Q: How does a binder grip a mostly helical surface where hydrophobic side chains lie among charged ones? It has to cover the greasy parts without burying a charge that has no partner. The target here is an HK97 gp10 family phage protein from Propionibacteriaceae, and the binder is a nanobody.

Target sequence: MPVAEELSERQKAALIRQQLSDANARGEAARAKVLIDEFLAAAKERGLQPRPLKARTLDGHTVKTDKTGWYLRTNHSVALDTEGNYYSLVVPGGWKERLRGVRLQPTLAPLVIGRGGRDGETGDLREFLAWTLDGTIPQD

Starting nanobody: QVQLVESGGGLVQAGGSLRLSCAASGFTFRMSRMYWYRQAPGKEREWVAAIRRNGGTIEYADSVKGRFTISRDNAKNTVYLQMNSLKPEDTAVYYCYVLHLPSYWGQGTQVTVSA

Computed backbone of the complex, before any changes:
Amino acid sequence: MPVAEELSERQKAALIRQQLSDANARGEAARAKVLIDEFLAAAKERGLQPRPLKARTLDGHTVKTDKTGWYLRTNHSVALDTEGNYYSLVVPGGWKERLRGVRLQPTLAPLVIGRGGRDGETGDLREFLAWTLDGTIPQD
Amino acid sequence: QVQLVESGGGLVQAGGSLRLSCAASGFTFRMSRMYWYRQAPGKEREWVAAIRRNGGTIEYADSVKGRFTISRDNAKNTVYLQMNSLKPEDTAVYYCYVLHLPSYWGQGTQVTVSA
Repeated sequence: MPVAEELSERQKAALIRQQLSDANARGEAARAKVLIDEFLAAAKERGLQPRPLKARTLDGHTVKTDKTGWYLRTNHSVALDTEGNYYSLVVPGGWKERLRGVRLQPTLAPLVIGRGGRDGETGDLREFLAWTLDGTIPQD
Repeated sequence: QVQLVESGGGLVQAGGSLRLSCAASGFTFRMSRMYWYRQAPGKEREWVAAIRRNGGTIEYADSVKGRFTISRDNAKNTVYLQMNSLKPEDTAVYYCYVLHLPSYWGQGTQVTVSA
């Protein structure tokens, strides 16, 4: 029958899985940083001007943010700022955010964008960065 | 890995026509803006034409407007350059190009227009 040692083993396994998941995400973000740095250099070289970023609340309103940069997807759901920080532009929000805007917090950049999304725009970060550089992803 | 393979070049008399093809693979072609460039002997590579996804906005260098037509077939992952009313100054190696990270060039195809 299970004893205190067995329950401790299950707790250890859960902690190990969390640690592996966290390490994997940091590894992806480090690889993504290489691509983002290449994008920043190319954007500067081509004169691709950043713009003030807007976000969308979960209930569908467009709100101002405190960040300037580039949208990476056609639906404007993710962006980079000018320092290469990665943001989700789908935010929780209420009437205060609609009036005052939101302060964005960066997240780790993944190597594949849109995984688990509803529709079609799943793909490699590298391709979305390239499409942002070539004007395929509208910035207005 | 991205590959771009041009074909259709050759020798043609002034006033003649050629159609170049660029077969593409290794990236999401239908979403990508495609370009033609050329490089004449002793000159720098210059832009000729561009076409956005799904045959959207099309742009030409002034020197080829009205004579060249860029098009694409997303089912075949191929971009085309129809070149009409060719002049000796159109003599060059023609390159297919995609702005990617990094960017990729094809091997080029020679177009020679004799007087």

A: Every verdict on binding is a prediction drawn from a modelled interface, so neither structures nor outcomes are measured. Residues are numbered sequentially along each chain, not by an antibody scheme. Each candidate is compared with the working design, the best one so far.

Q: What does L99W, in the binder's CDR3, do?

A: It is predicted to destabilize the complex severely. Binder Leu99 rests against target Arg46, Leu133 and Asp134, whereas the tryptophan candidate cannot be placed reliably. The indole ring may be too bulky for that space.

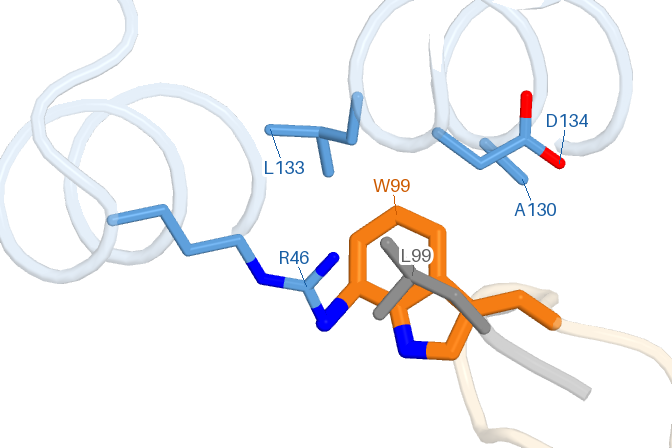
L99W beside target Arg46, Leu133 and Asp134, with the old side chain gray, the new one orange and target residues blue. The close-ups each come from a single predicted structure, whose polar contacts are dashed; only those that persist from model to model count as bonds in the text.

Q: And H100K, next along the loop?

A: This candidate is a far poorer predicted binder. Binder His100 lies against target Arg126 and Ala130, and with lysine no dependable arrangement emerges. Replacing a flat, mostly neutral ring with a positive chain plausibly brings repulsion from that arginine.

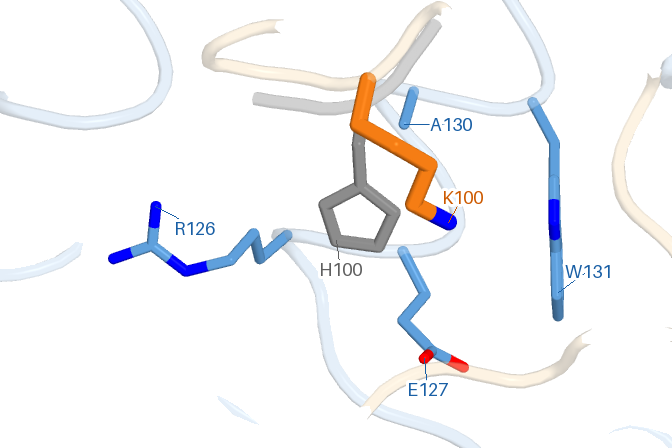
H100K with target Arg126, Glu127, Ala130 and Trp131.

Q: What about F27Q in CDR1?

A: Affinity is expected to fall sharply. Binder Phe27 only grazes target Glu127, so its contacts don't explain why the candidate's placement becomes uncertain. The ring might support the shape of CDR1 itself.

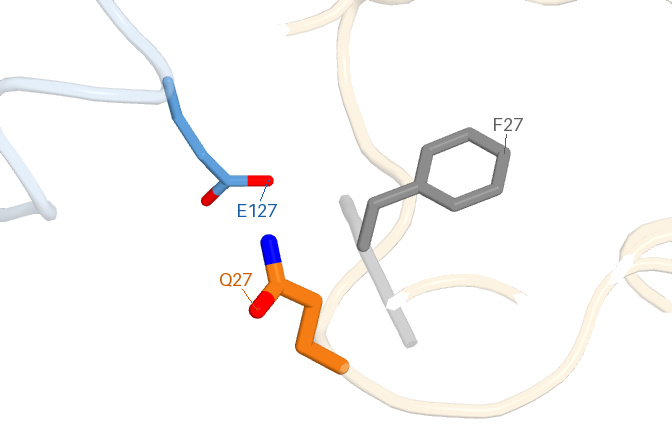
F27Q overlaid on the earlier design's pose, near target Glu127.

Q: How does R33K, also in CDR1, fare?

A: It is predicted to strengthen binding and becomes the working design. Binder Lys33 keeps arginine's packing against target Asp134 and the hydrogen bond from its own backbone to that residue. A hydrogen bond to the backbone of Asp134 disappears, as does the packing of binder Arg53 against target Thr136. Those losses don't explain a gain, though the slimmer cation may be easier to accommodate.

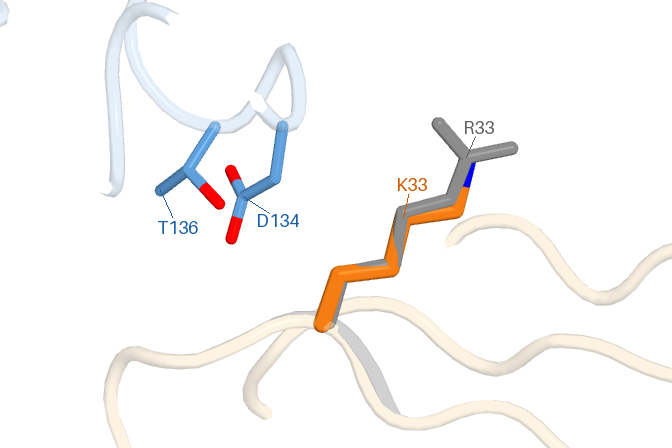
R33K with target Asp134 and Thr136.

Q: What happens with L101T in CDR3?

A: It is predicted to weaken binding greatly. Binder Leu101 nestles among target Glu38, Phe39, Leu129 and Leu133, while its backbone hydrogen bonds to target Arg126. The threonine candidate finds no convincing fit, probably because a short, polar side chain covers this largely hydrophobic patch poorly.

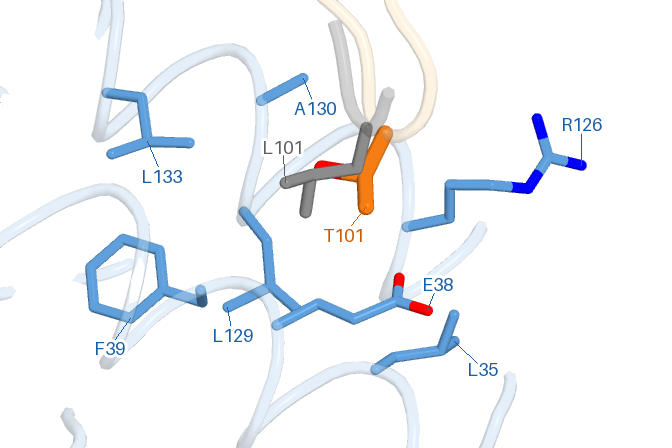
L101T amid target Glu38, Phe39, Arg126, Leu129 and Leu133.

Q: And Y35F, at the end of CDR1?

A: That is expected to reduce affinity. Binder Tyr35 brushes target Asp134, and phenylalanine makes no consistent contact with the target. The hydroxyl may suit the polar surroundings, but so faint a contact is thin evidence.

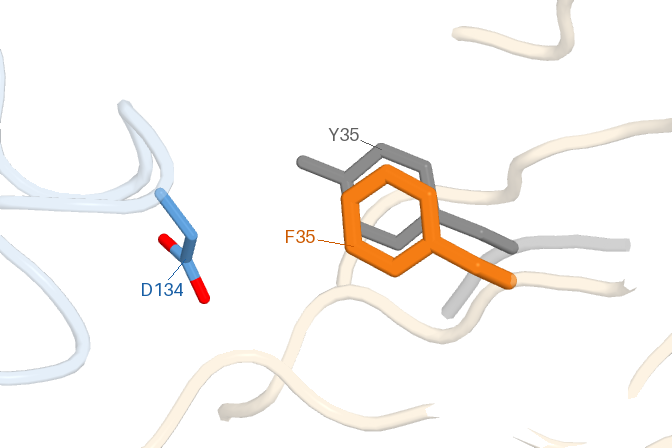
Y35F near target Asp134.

Q: What does L101I do in CDR3?

A: Predicted binding is essentially unchanged, so the working design keeps leucine. Binder Ile101 retains leucine's contacts and adds target Ala130. Elsewhere, target Thr136 gains a hydrogen bond from the backbone of binder Met31 and packing from binder Arg53. The patch seems to accept either isomer, and extra contacts need not mean a better design.

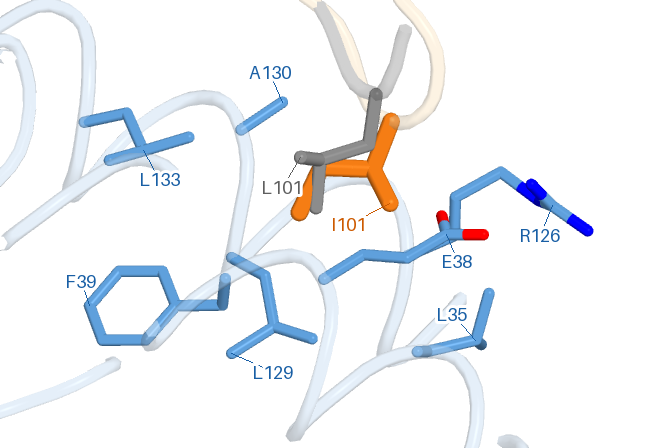
L101I with target Glu38, Phe39, Leu129, Ala130 and Leu133.

Q: How about R53K in CDR2?

A: It is predicted to stabilize the complex and joins R33K in the working design. Binder Arg53 only skims target Thr74 and Thr136, whereas Lys53 settles against Thr136. The charge stays the same, so the benefit probably comes from how the narrower side chain fits this target loop.

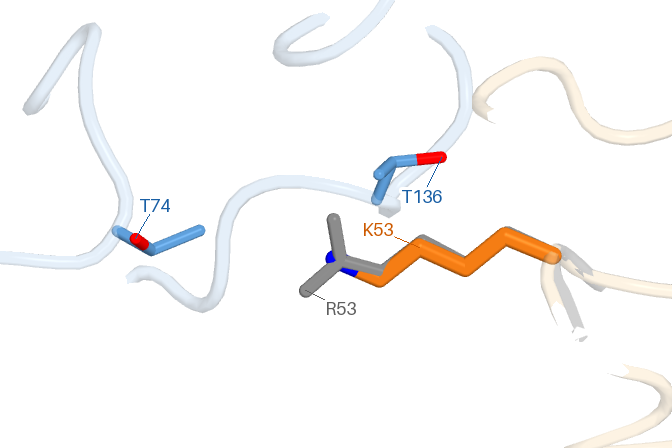
R53K beside target Thr74 and Thr136.

Q: Back in CDR3, what comes of L101Y?

A: A much poorer predicted binder results. Binder Leu101 fits against target Glu38, Phe39, Leu129 and Leu133, but tyrosine leaves the complex without a trustworthy geometry. Taken with threonine and isoleucine, this suggests that the patch prefers a medium aliphatic side chain to a small polar one or a long, rigid ring.

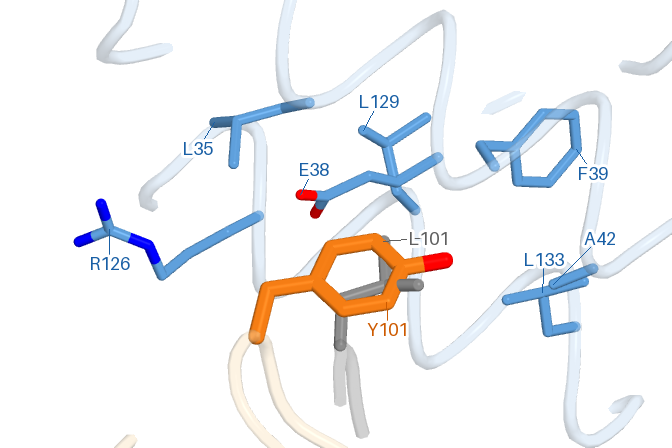
L101Y among target Leu35, Glu38, Phe39, Ala42, Leu129 and Leu133.

Q: What about S32A in CDR1?

A: Binding is predicted to weaken. Binder Ser32 hydrogen bonds to target Trp131, while alanine, lacking the hydroxyl, makes only glancing contact with Trp131 and target Asp134. The lost bond is the likely cost.

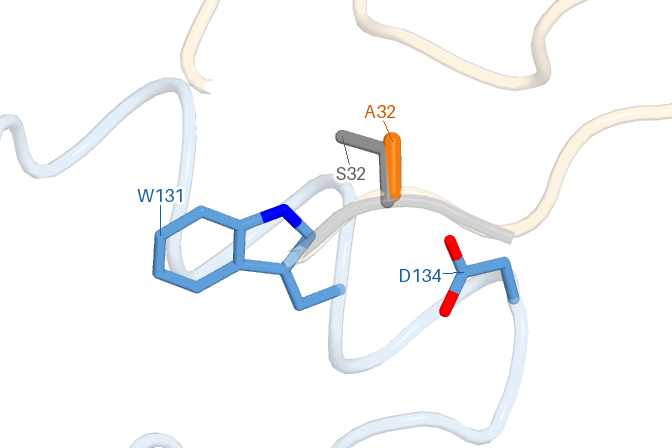
S32A with target Trp131 and Asp134.

Q: And M31Y, its neighbour?

A: This edit is expected to reduce affinity. Binder Tyr31 leans on target Trp131 as methionine does, but the backbone of binder Lys33 loses its hydrogen bond to target Asp134. The stiffer ring may nudge the loop out of position.

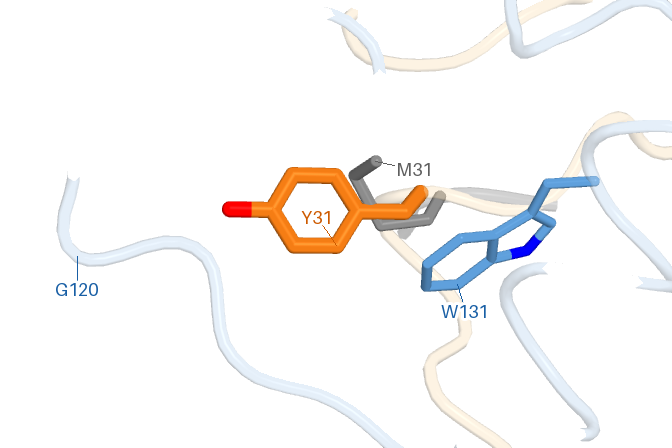
M31Y beside target Gly120 and Trp131.

Q: How does L101I fare now that the working design has R53K?

A: Again, expected affinity hardly moves, and leucine stays. Binder Ile101 preserves the packing and the backbone hydrogen bond to target Arg126, and once more reaches target Ala130. The two isomers look interchangeable in both backgrounds.

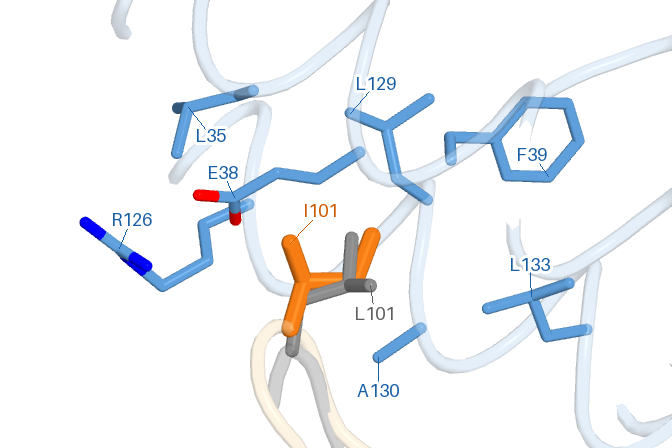
L101I with target Phe39, Arg126, Leu129, Ala130 and Leu133.

Q: What does L99R do in CDR3?

A: It is predicted to destabilize the complex greatly. Binder Arg99 still meets target Arg46 but gives up leucine's packing against target Leu133 and Asp134. It also puts a positive charge close to that of Arg46, so repulsion probably compounds the lost packing.

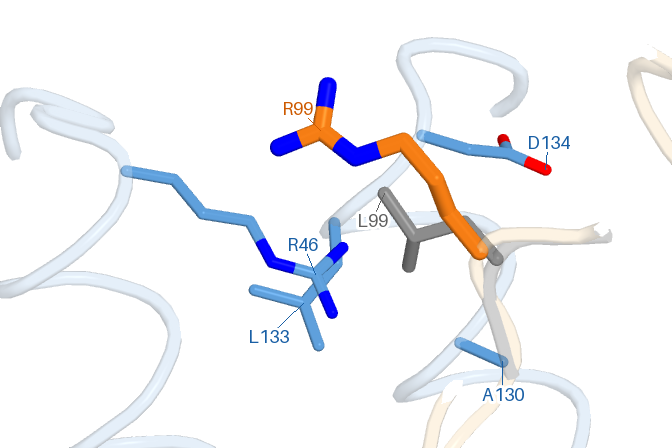
L99R near target Arg46, Leu133 and Asp134.

Q: And T28Y in CDR1?

A: The candidate is a poorer predicted binder. Binder Thr28 hydrogen bonds to target Glu127 through both backbone and side chain, and lies against target Trp131. Tyrosine keeps the backbone bond and the tryptophan contact, but its side chain merely rests on Glu127. Binder His100 gains a hydrogen bond to that glutamate, apparently too little to replace threonine's well-placed hydroxyl.

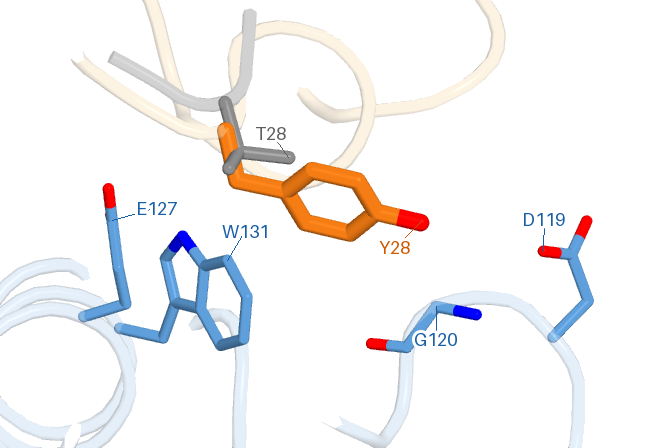
T28Y with target Asp119, Gly120, Glu127 and Trp131.

Q: What happens with L99Q in CDR3?

A: It is predicted to weaken binding. Binder Gln99 stays against target Arg46 but loses target Leu133 and Asp134. Glutamine sheds the same packing as arginine without adding a positive charge, which may be why its penalty is milder.

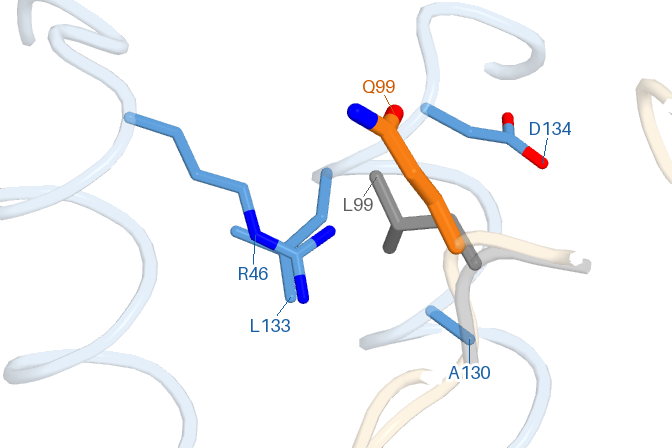
L99Q beside target Arg46, Leu133 and Asp134.

Q: How about S32L in CDR1?

A: Expected affinity drops steeply. Leucine cannot make the hydrogen bond from binder Ser32 to target Trp131, and the candidate has no well-defined binding mode. Alanine also loses that bond but suffers less, so leucine probably adds crowding.

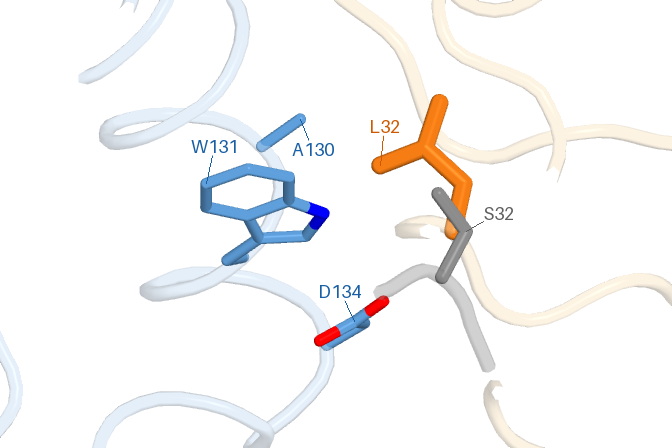
S32L with target Ala130, Trp131 and Asp134.

Q: What comes of L99V in CDR3?

A: It is expected to enhance affinity and enters the working design. Binder Val99 touches target Arg46, Leu133 and Asp134 just as leucine does, so the contacts alone don't explain the gain. Alongside tryptophan, arginine and glutamine, it suggests a tight space best filled by a compact, nonpolar side chain.

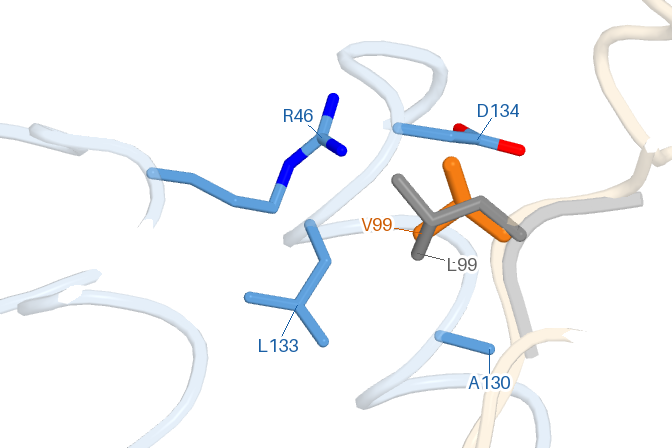
L99V among target Arg46, Ala130, Leu133 and Asp134.

Q: And P102F, further along CDR3?

A: The complex is predicted to be strongly destabilized. Binder Pro102 scarcely meets target Arg126, yet the phenylalanine candidate cannot be positioned with any certainty. Direct contact explains little here. Proline may hold the loop in shape, or the large ring may lack room.

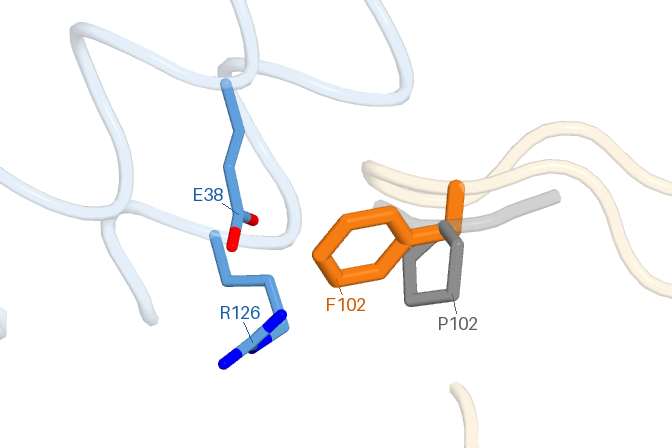
P102F overlaid on the earlier design's pose, near target Glu38 and Arg126.

Q: Which design comes out best overall?

A: The one carrying R33K/R53K/L99V. It is a far better predicted binder than the starting nanobody, although confidence in its modelled interface is only moderate.

Final sequence: QVQLVESGGGLVQAGGSLRLSCAASGFTFRMSKMYWYRQAPGKEREWVAAIRKNGGTIEYADSVKGRFTISRDNAKNTVYLQMNSLKPEDTAVYYCYVVHLPSYWGQGTQVTVSA

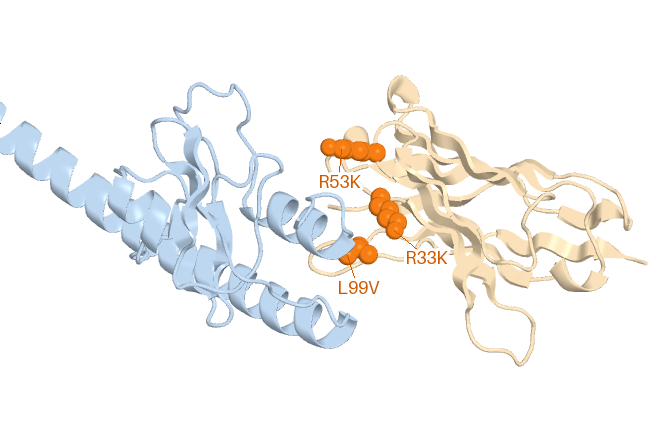
The whole final complex, with the target pale blue, the binder pale orange and the R33K/R53K/L99V side chains as orange spheres.

Q: So what does this target want from a binder?

A: The predictions favor aliphatic side chains of the right size in CDR3: a compact valine at binder position 99, against target Arg46, Leu133 and Asp134, and leucine or isoleucine at 101, against target Phe39 and Leu129. Between them, binder His100 covers target Arg126 and Ala130.

In CDR1 they favor small hydroxyl residues, with binder Thr28 bonding to target Glu127 and binder Ser32 to target Trp131, while flexible binder Met31 lies against the same tryptophan. Lysine is preferred to arginine at binder positions 33 and 53, facing target Asp134 and Thr136 respectively. Binder Arg52 bonds to the backbone of target Gly135, though no edit tests it.

The predictions argue against bulky replacements at binder positions 28, 31, 32, 99 and 101, positive charge at 99 or 100 near the target's arginines, and polar side chains at 99 or 101. They also favor keeping binder Phe27, Tyr35 and Pro102, which seem to matter despite hardly meeting the target.